Nanobody variants against an ATP-cone domain-containing protein

The target is an ATP-cone domain-containing protein from an Oscillospiraceae bacterium, with this sequence: MRIIKRSGQNEKFSLNKLRLSVTYASDRSGKPLNKGDLDVVVSEIMQIIGNRDSIKSVHIKMITAGVLYVLGFREISKQYSDFKV
The starting binder is a nanobody, numbered sequentially along the chain shown: QVQLVESGGGLVQAGGSLRLSCAVSGRTSSILFMGWFRQAPGKEREFVATILTYSGRILYADSVKGRFTISRDTAKNMVFLQMNSLKIEDTALYYCAVLVIDLDLPDDETGLPLYWGQGTQVTVSS
Every structure and every verdict on binding below was computed, not measured at the bench.

The first variant carried I101V/D107E, both in the binder's CDR3 loop. Binding of the binder after I101V/D107E was predicted to be on par with that of the running best, here the starting binder, which was kept. I101 had rested on the target's M62 and I63, and the smaller V101 kept only M62. D107 had touched V58; E107 still did, and added a hydrogen bond to H59. The small loss and the small gain may have offset each other.

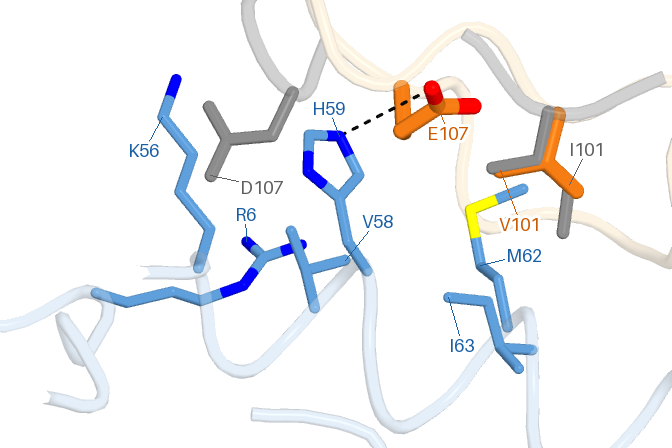
Close-up of I101V/D107E, with the old side chains gray, the new ones orange and the target's R6, K56, V58, H59, M62 and I63 blue. Dashes in these pictures mark polar contacts in a single prediction; the text counts only contacts that most of the models share.

The next variant carried L59I, in CDR2. The modelled interaction made by the L59I variant kept the strength of the running best, and the starting binder was retained. L59 lay against the target's L71, and I59 did the same. Leucine and isoleucine are equally greasy and equal in size, which probably explains why so little changed.

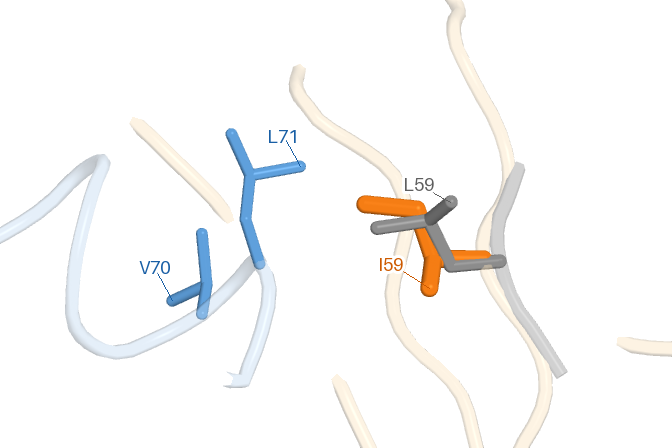
Close-up of L59I beside the target's V70 and L71.

Then came F33I/Y54L, one mutation in CDR1 and one in CDR2. When F33I/Y54L was put into the binder, predicted affinity for the target fell, so neither mutation was carried forward. F33 had sat against the target's G66 and V70; I33 touched V67 and V70. Y54 had covered Q47 and I48, and L54 kept only I48. Both mutations replaced an aromatic ring with a smaller aliphatic chain, a plausible cost, but the pair cannot be separated.

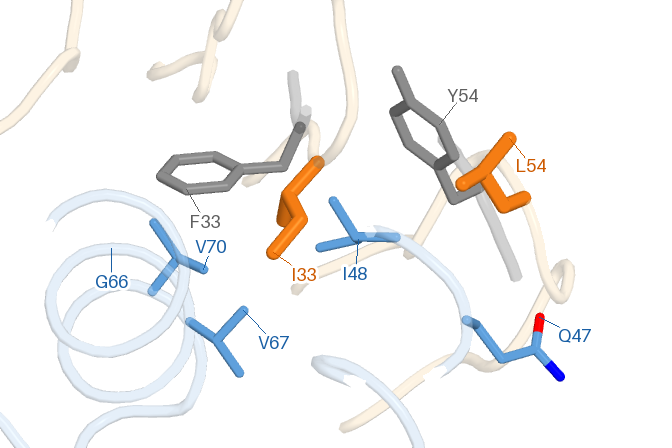
Close-up of F33I/Y54L beside the target's Q47, I48, G66, V67 and V70.

The same two positions changed again in F33W/Y54V. Binding after F33W/Y54V was predicted to be worse than that of the running best, which remained the starting binder. W33 kept V70 but lost G66, while V54 still reached both Q47 and I48. Elsewhere, the binder's L32 lost its contact with I63. Here position 33 stayed aromatic, so the ring lost at position 54 may have mattered, though tryptophan's extra bulk could equally be to blame.

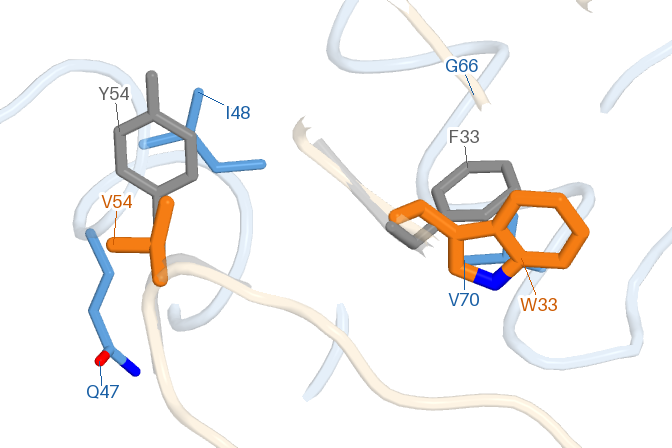
Close-up of F33W/Y54V beside the target's Q47, I48, G66 and V70.

L32I/R57S paired a CDR1 mutation with one in CDR2. The interaction made by the L32I/R57S variant was predicted to lose strength against the running best, and the starting binder stayed in place. L32 had touched the target's I48 and I63, and I32 kept only I48. R57 had formed a salt bridge with the target's E44, and S57 managed a hydrogen bond there instead. Serine has no charge to pair with E44, which may account for part of the loss, but the two mutations were not tested apart.

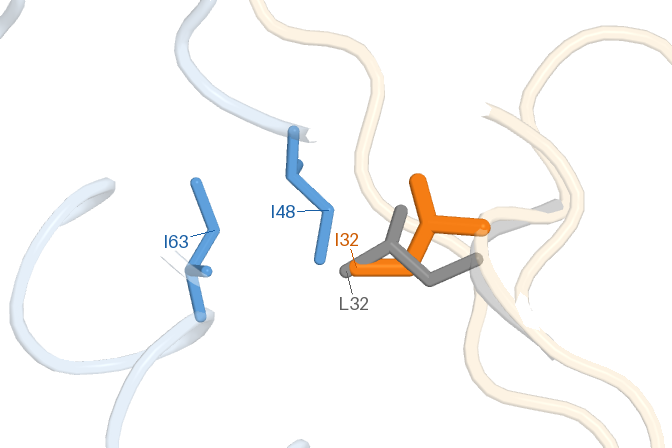
Close-up of the L32I mutation beside the target's I48 and I63.

L99R placed a charged residue in CDR3. When L99R was put into the binder, predicted affinity for the target rose, and this variant became the running best. L99 had rested on the target's G66, whereas R99 lay along M62. The whole pose shifted: the binder's D107 gained a salt bridge with R6, and R57 added contacts with E44 and L71, while Y54 lost Q47, L103 lost R52 and L112 lost A65. With so much moving at once, the contacts do not show which change produced the gain.

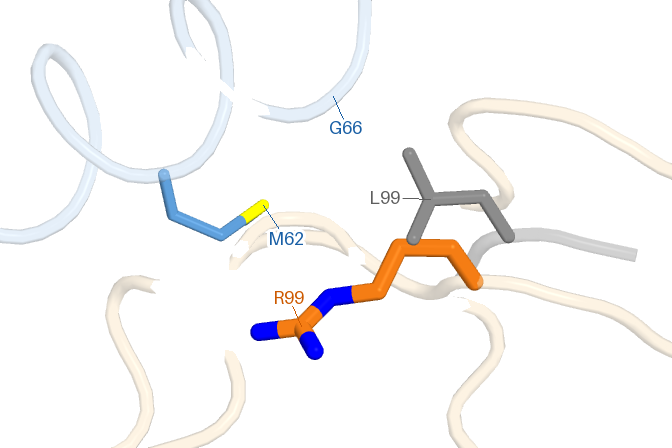
Close-up of L99R beside the target's M62 and G66.

On that new background came L112I, also in CDR3. Binding after L112I was predicted to be far worse than that of the running best, so L112 was kept. L112 had lain against the target's Y69; I112 touched M62 instead, and the pose shifted again. The binder's F37 also lost Y69, and R99 lost M62, although D107 gained a salt bridge with K56. Isoleucine is as greasy as leucine but branches differently, so shape, not polarity, seems the likelier problem.

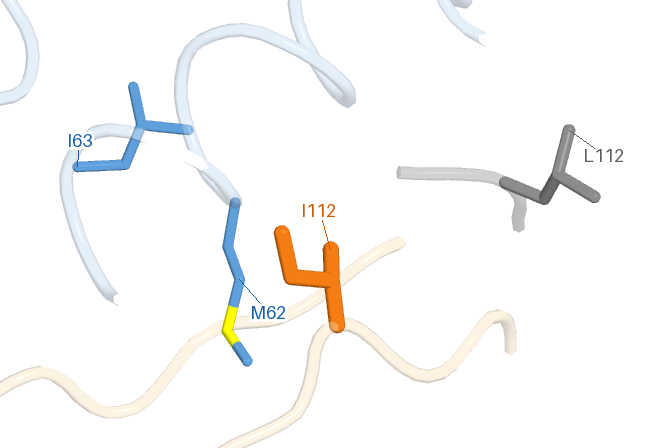
Close-up of L112I, with the old binder laid onto the new pose, beside the target's M62 and I63.

T110S came next, two positions earlier in CDR3. The modelled interaction made by the T110S variant kept the strength of the running best, which did not change. Residue 110 used its backbone to hydrogen-bond the target's S81, and it did so as threonine and as serine. A bond made by the backbone can survive a modest side-chain swap, which fits the result. The salt bridge between the binder's D107 and the target's R6 disappeared without a predicted penalty, so it is a weak explanation for the gain seen with L99R.

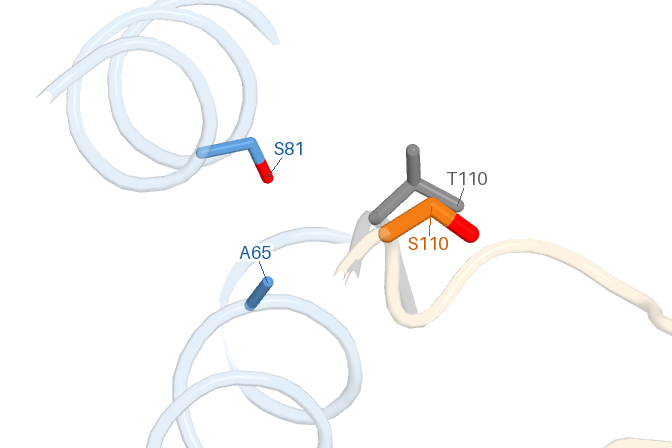
Close-up of T110S beside the target's A65 and S81.

L59R returned to the CDR2 position where isoleucine had been tried. When L59R was put into the binder, predicted affinity for the target rose, and R59 joined R99 in the running best. L59 had only rested on the target's L71. R59 kept that contact, touched G72 as well, and used its side chain to hydrogen-bond the backbone of V70. Leucine and isoleucine cannot make such a bond, which is a reasonable explanation for the gain. The backbone of the binder's E109 also picked up a hydrogen bond to S81.

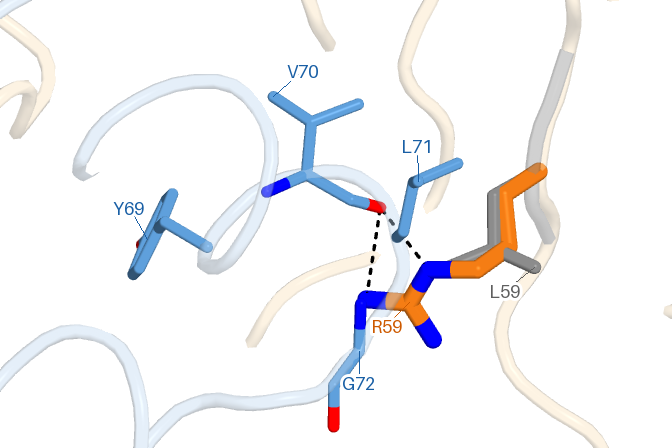
Close-up of L59R beside the target's Y69, V70, L71 and G72.

L52R put another arginine into CDR2. Binding after L52R was predicted to be far worse than that of the running best, and L52 was kept. L52 had nestled against the target's E44, V70 and L71. R52 of the binder could not be placed with any confidence. Despite E44 nearby, a long charged side chain probably suits the greasy surface of V70 and L71 poorly.

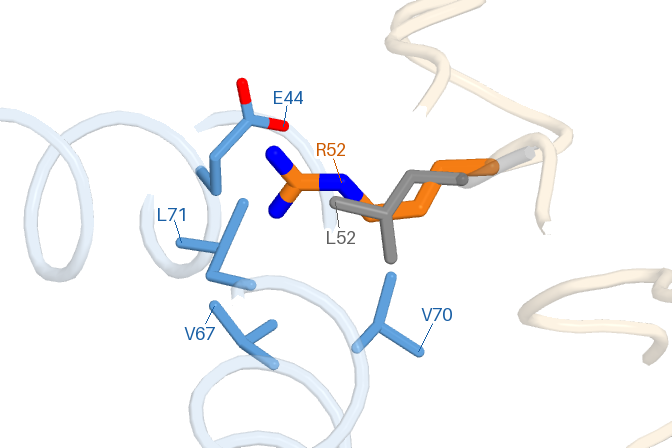
Close-up of L52R, laid onto the earlier design's pose, beside the target's E44, V67, V70 and L71.

L103F enlarged a CDR3 side chain. The interaction made by the L103F variant was predicted to lose a great deal of strength against the running best, so it was not adopted. L103 had touched the target's H59, while F103 reached R52, I55 and I63. The pose shifted, however: the binder's R99 lost M62, and E109 lost both its contact with K61 and its backbone bond to S81. The contacts at position 103 itself do not explain so large a drop.

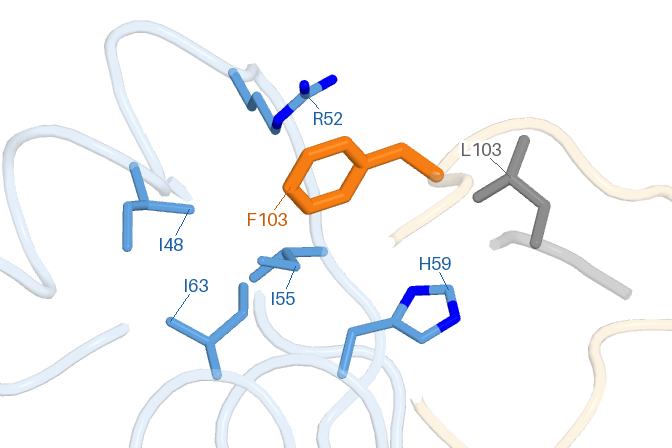
Close-up of L103F, with the old binder laid onto the new pose, beside the target's I48, R52, I55, H59 and I63.

The same mutation appeared with a partner in L103F/L114Q, both in CDR3. When L103F/L114Q was put into the binder, predicted affinity for the target rose, and both mutations entered the running best. F103 now touched R52, I55, H59 and I63, and the backbone of the binder's L105 gained a hydrogen bond to H59. Neither L114 nor Q114 held a steady contact with the target. Comparison with the previous variant shows that L114Q made the difference once F103 was present, but the contacts do not say how, and L114Q was never tried alone.

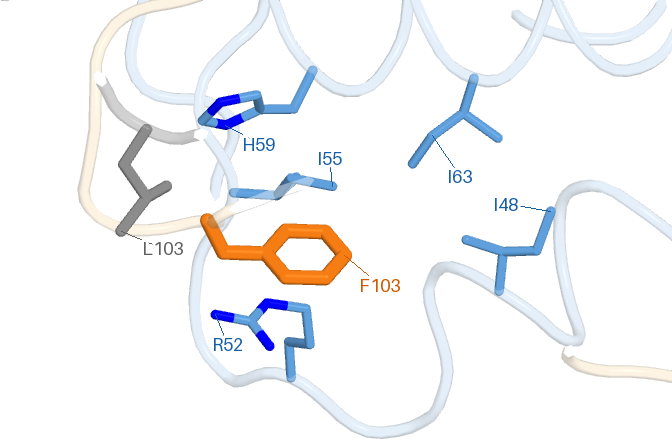
Close-up of the L103F mutation in L103F/L114Q, with the old binder laid onto the new pose, beside the target's I48, R52, I55, H59 and I63.

L112Y/P113Y put two aromatic residues side by side in CDR3. Binding after L112Y/P113Y was predicted to be on par with that of the running best, which was left unchanged. Y112 kept L112's contact with the target's Y69, added A65 and G66, and hydrogen-bonded S77. Y113 kept Y69 and added V70. Against this, the binder's F37 lost Y69 and E109 lost V58. The losses may have cancelled the new contacts.

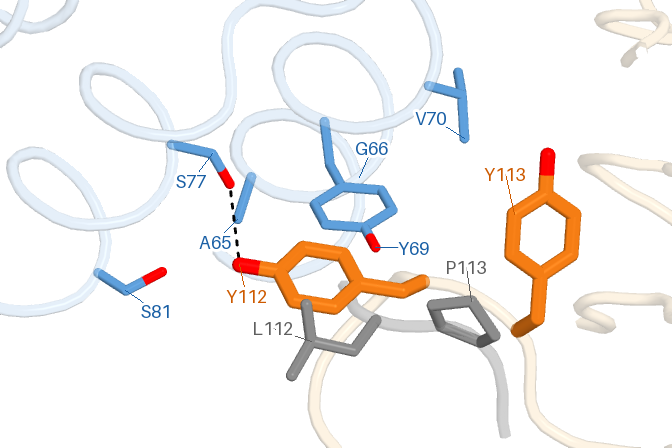
Close-up of L112Y/P113Y beside the target's A65, G66, Y69, V70, S77 and S81.

F33Q/E109D changed one residue in CDR1 and one in CDR3. The interaction made by the F33Q/E109D variant was predicted to be far weaker than that of the running best, and both original residues stayed. F33 had rested on the target's G66 and V70, and E109 had formed salt bridges with R6, K61 and K84. Neither replacement could be placed reliably. Aspartate keeps the negative charge on a shorter side chain, so lost reach may have contributed, but the share owed to each mutation is unknown.

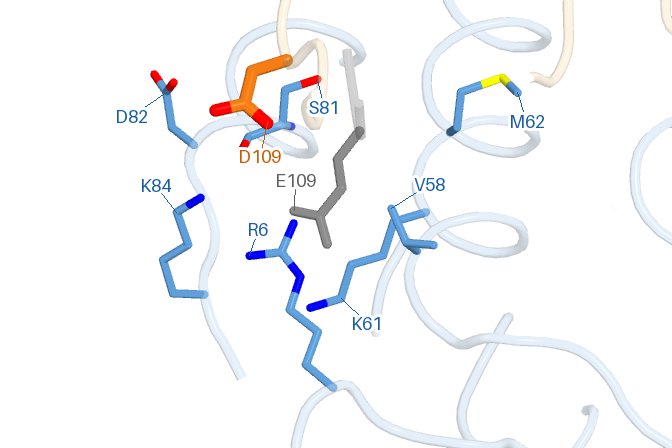
Close-up of the E109D mutation, laid onto the earlier design's pose, beside the target's R6, V58, K61, M62, S81, D82 and K84.

E109Y tested the acidic position by itself. When E109Y was put into the binder, predicted affinity for the target fell, and E109 was kept. Y109 still touched the target's V58 and K61, but the salt bridges with R6, K61 and K84 were gone. Tyrosine has no negative charge to offer three basic residues, which probably explains the loss. A new backbone hydrogen bond from the binder's T110 to S81 did not make up for it.

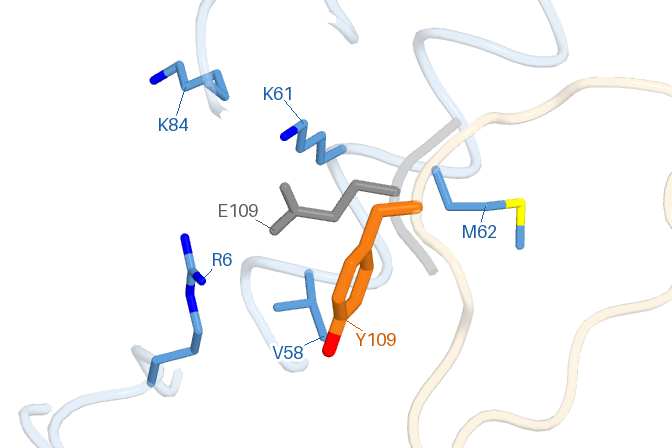
Close-up of E109Y beside the target's R6, V58, K61, M62 and K84.

L52F/P113T joined a CDR2 mutation to one in CDR3. Binding after L52F/P113T was predicted to be far worse than that of the running best, which stood. F52 touched the same target residues as L52 had, namely E44, V70 and L71, but T113 lost the contact P113 had made with Y69. The pose shifted, F37 also came away from Y69, and both R99 and I101 lost M62. Phenylalanine's greater bulk may have forced the shift, though the threonine could also be responsible.

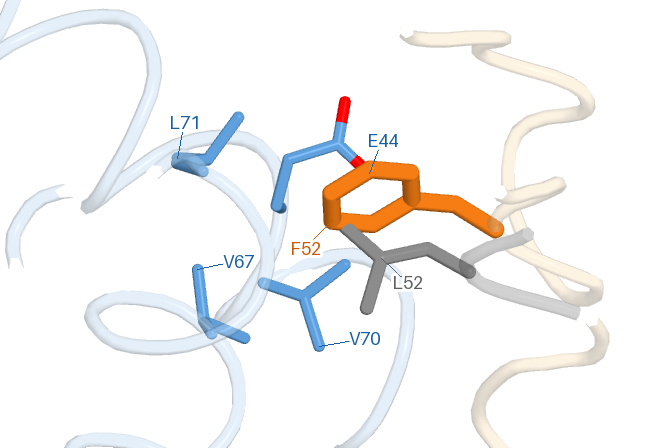
Close-up of the L52F mutation beside the target's E44, V67, V70 and L71.

T50S trimmed a small CDR2 residue. The modelled interaction made by the T50S variant kept the strength of the running best, and T50 was retained. T50 rested on the target's V70, while S50 made only marginal contact with it. Serine lacks threonine's methyl group, a small enough loss to go largely unnoticed. The binder's R57 also gained a contact with L71.

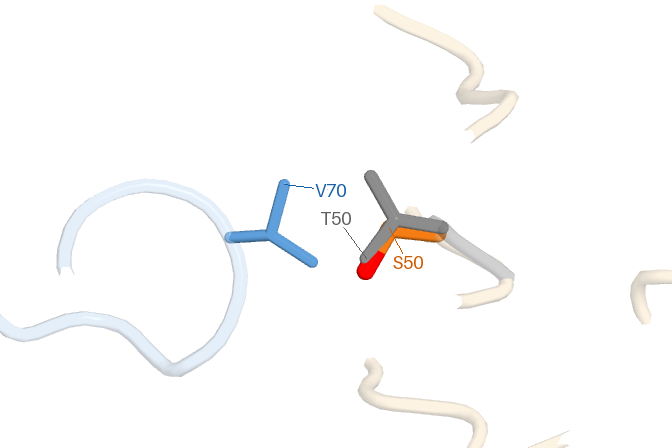
Close-up of T50S beside the target's V70.

Y54G emptied a CDR2 position seen earlier. When Y54G was put into the binder, predicted affinity for the target fell, so Y54 remained. Y54 had covered the target's I48, and G54 held no steady contact. The hydrogen bond from R59 to the backbone of V70 was lost too. Glycine has no side chain with which to cover I48, the simplest explanation for the drop.

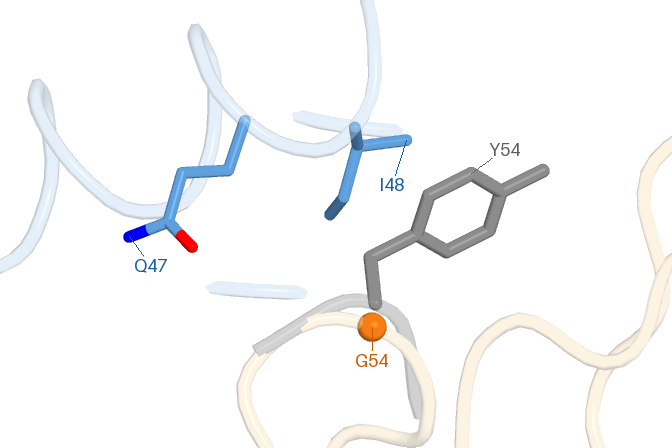
Close-up of Y54G beside the target's Q47 and I48.

G111F did the reverse in CDR3, filling a position that had no side chain. The interaction made by the G111F variant was predicted to lose strength against the running best, and G111 was kept. G111 had made only faint contact with the target, whereas F111 touched A65, G66, Y69 and S81. In exchange, the binder's F37 lost Y69, R99 lost M62, and the backbone of D102 lost its hydrogen bond to H59. The bulky ring may have pushed its neighbours out of place.

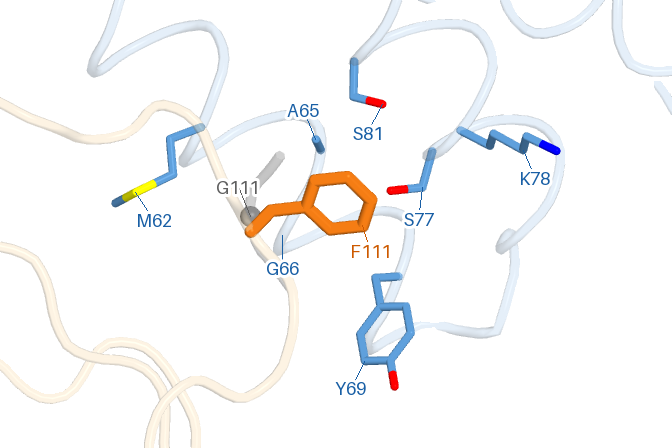
Close-up of G111F beside the target's M62, A65, G66, Y69, S77, K78 and S81.

The overall best is therefore the L103F/L114Q variant, which also carries L99R and L59R, and it is predicted to bind far better than the starting binder: QVQLVESGGGLVQAGGSLRLSCAVSGRTSSILFMGWFRQAPGKEREFVATILTYSGRIRYADSVKGRFTISRDTAKNMVFLQMNSLKIEDTALYYCAVRVIDFDLPDDETGLPQYWGQGTQVTVSS

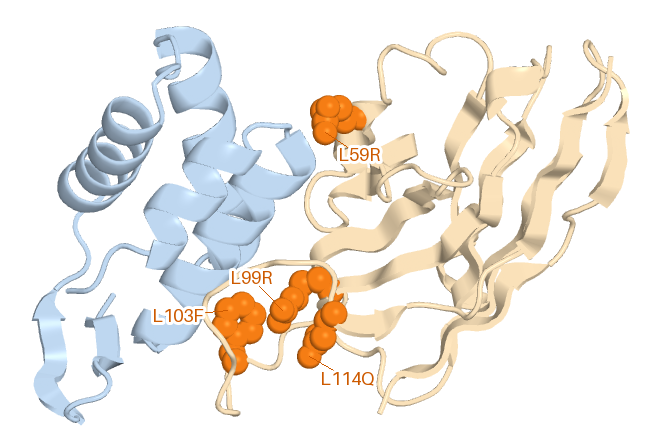
The whole final complex, with the target pale blue, the binder pale orange and the side chains that differ from the start shown as orange spheres.

What does this target want from a binder? The predictions favor greasy side chains over its hydrophobic surface and charged ones at its edges. Near V70 and L71, leucine is favored at position 52: arginine there was predicted to be far worse, and phenylalanine did badly too, though alongside P113T. Position 59 tolerates leucine or isoleucine but favors arginine, which can also bond to the target's backbone. Position 112 favors a side chain that stays on Y69, as leucine does; isoleucine lost that contact, while tyrosine kept it and held level alongside P113Y.

Tyrosine is favored at position 54, over I48, since glycine alone was worse and both aliphatic replacements failed in company. Phenylalanine is the safest choice at 33, although its replacements were never tested alone. Glutamate is favored at 109, facing the basic R6, K61 and K84. Arginine at 57 suits the acidic E44, with the caveat that R57S was tried only with L32I. Arginine is favored over leucine at 99, for reasons the contacts leave open.

The predictions advise against burying a charge at position 52, removing the acid at 109 or filling the glycine at 111. They also advise against judging a mutation by its own contacts alone: F103 was favored only with Q114 beside it, and F111 touched more of the target yet was predicted to bind less well.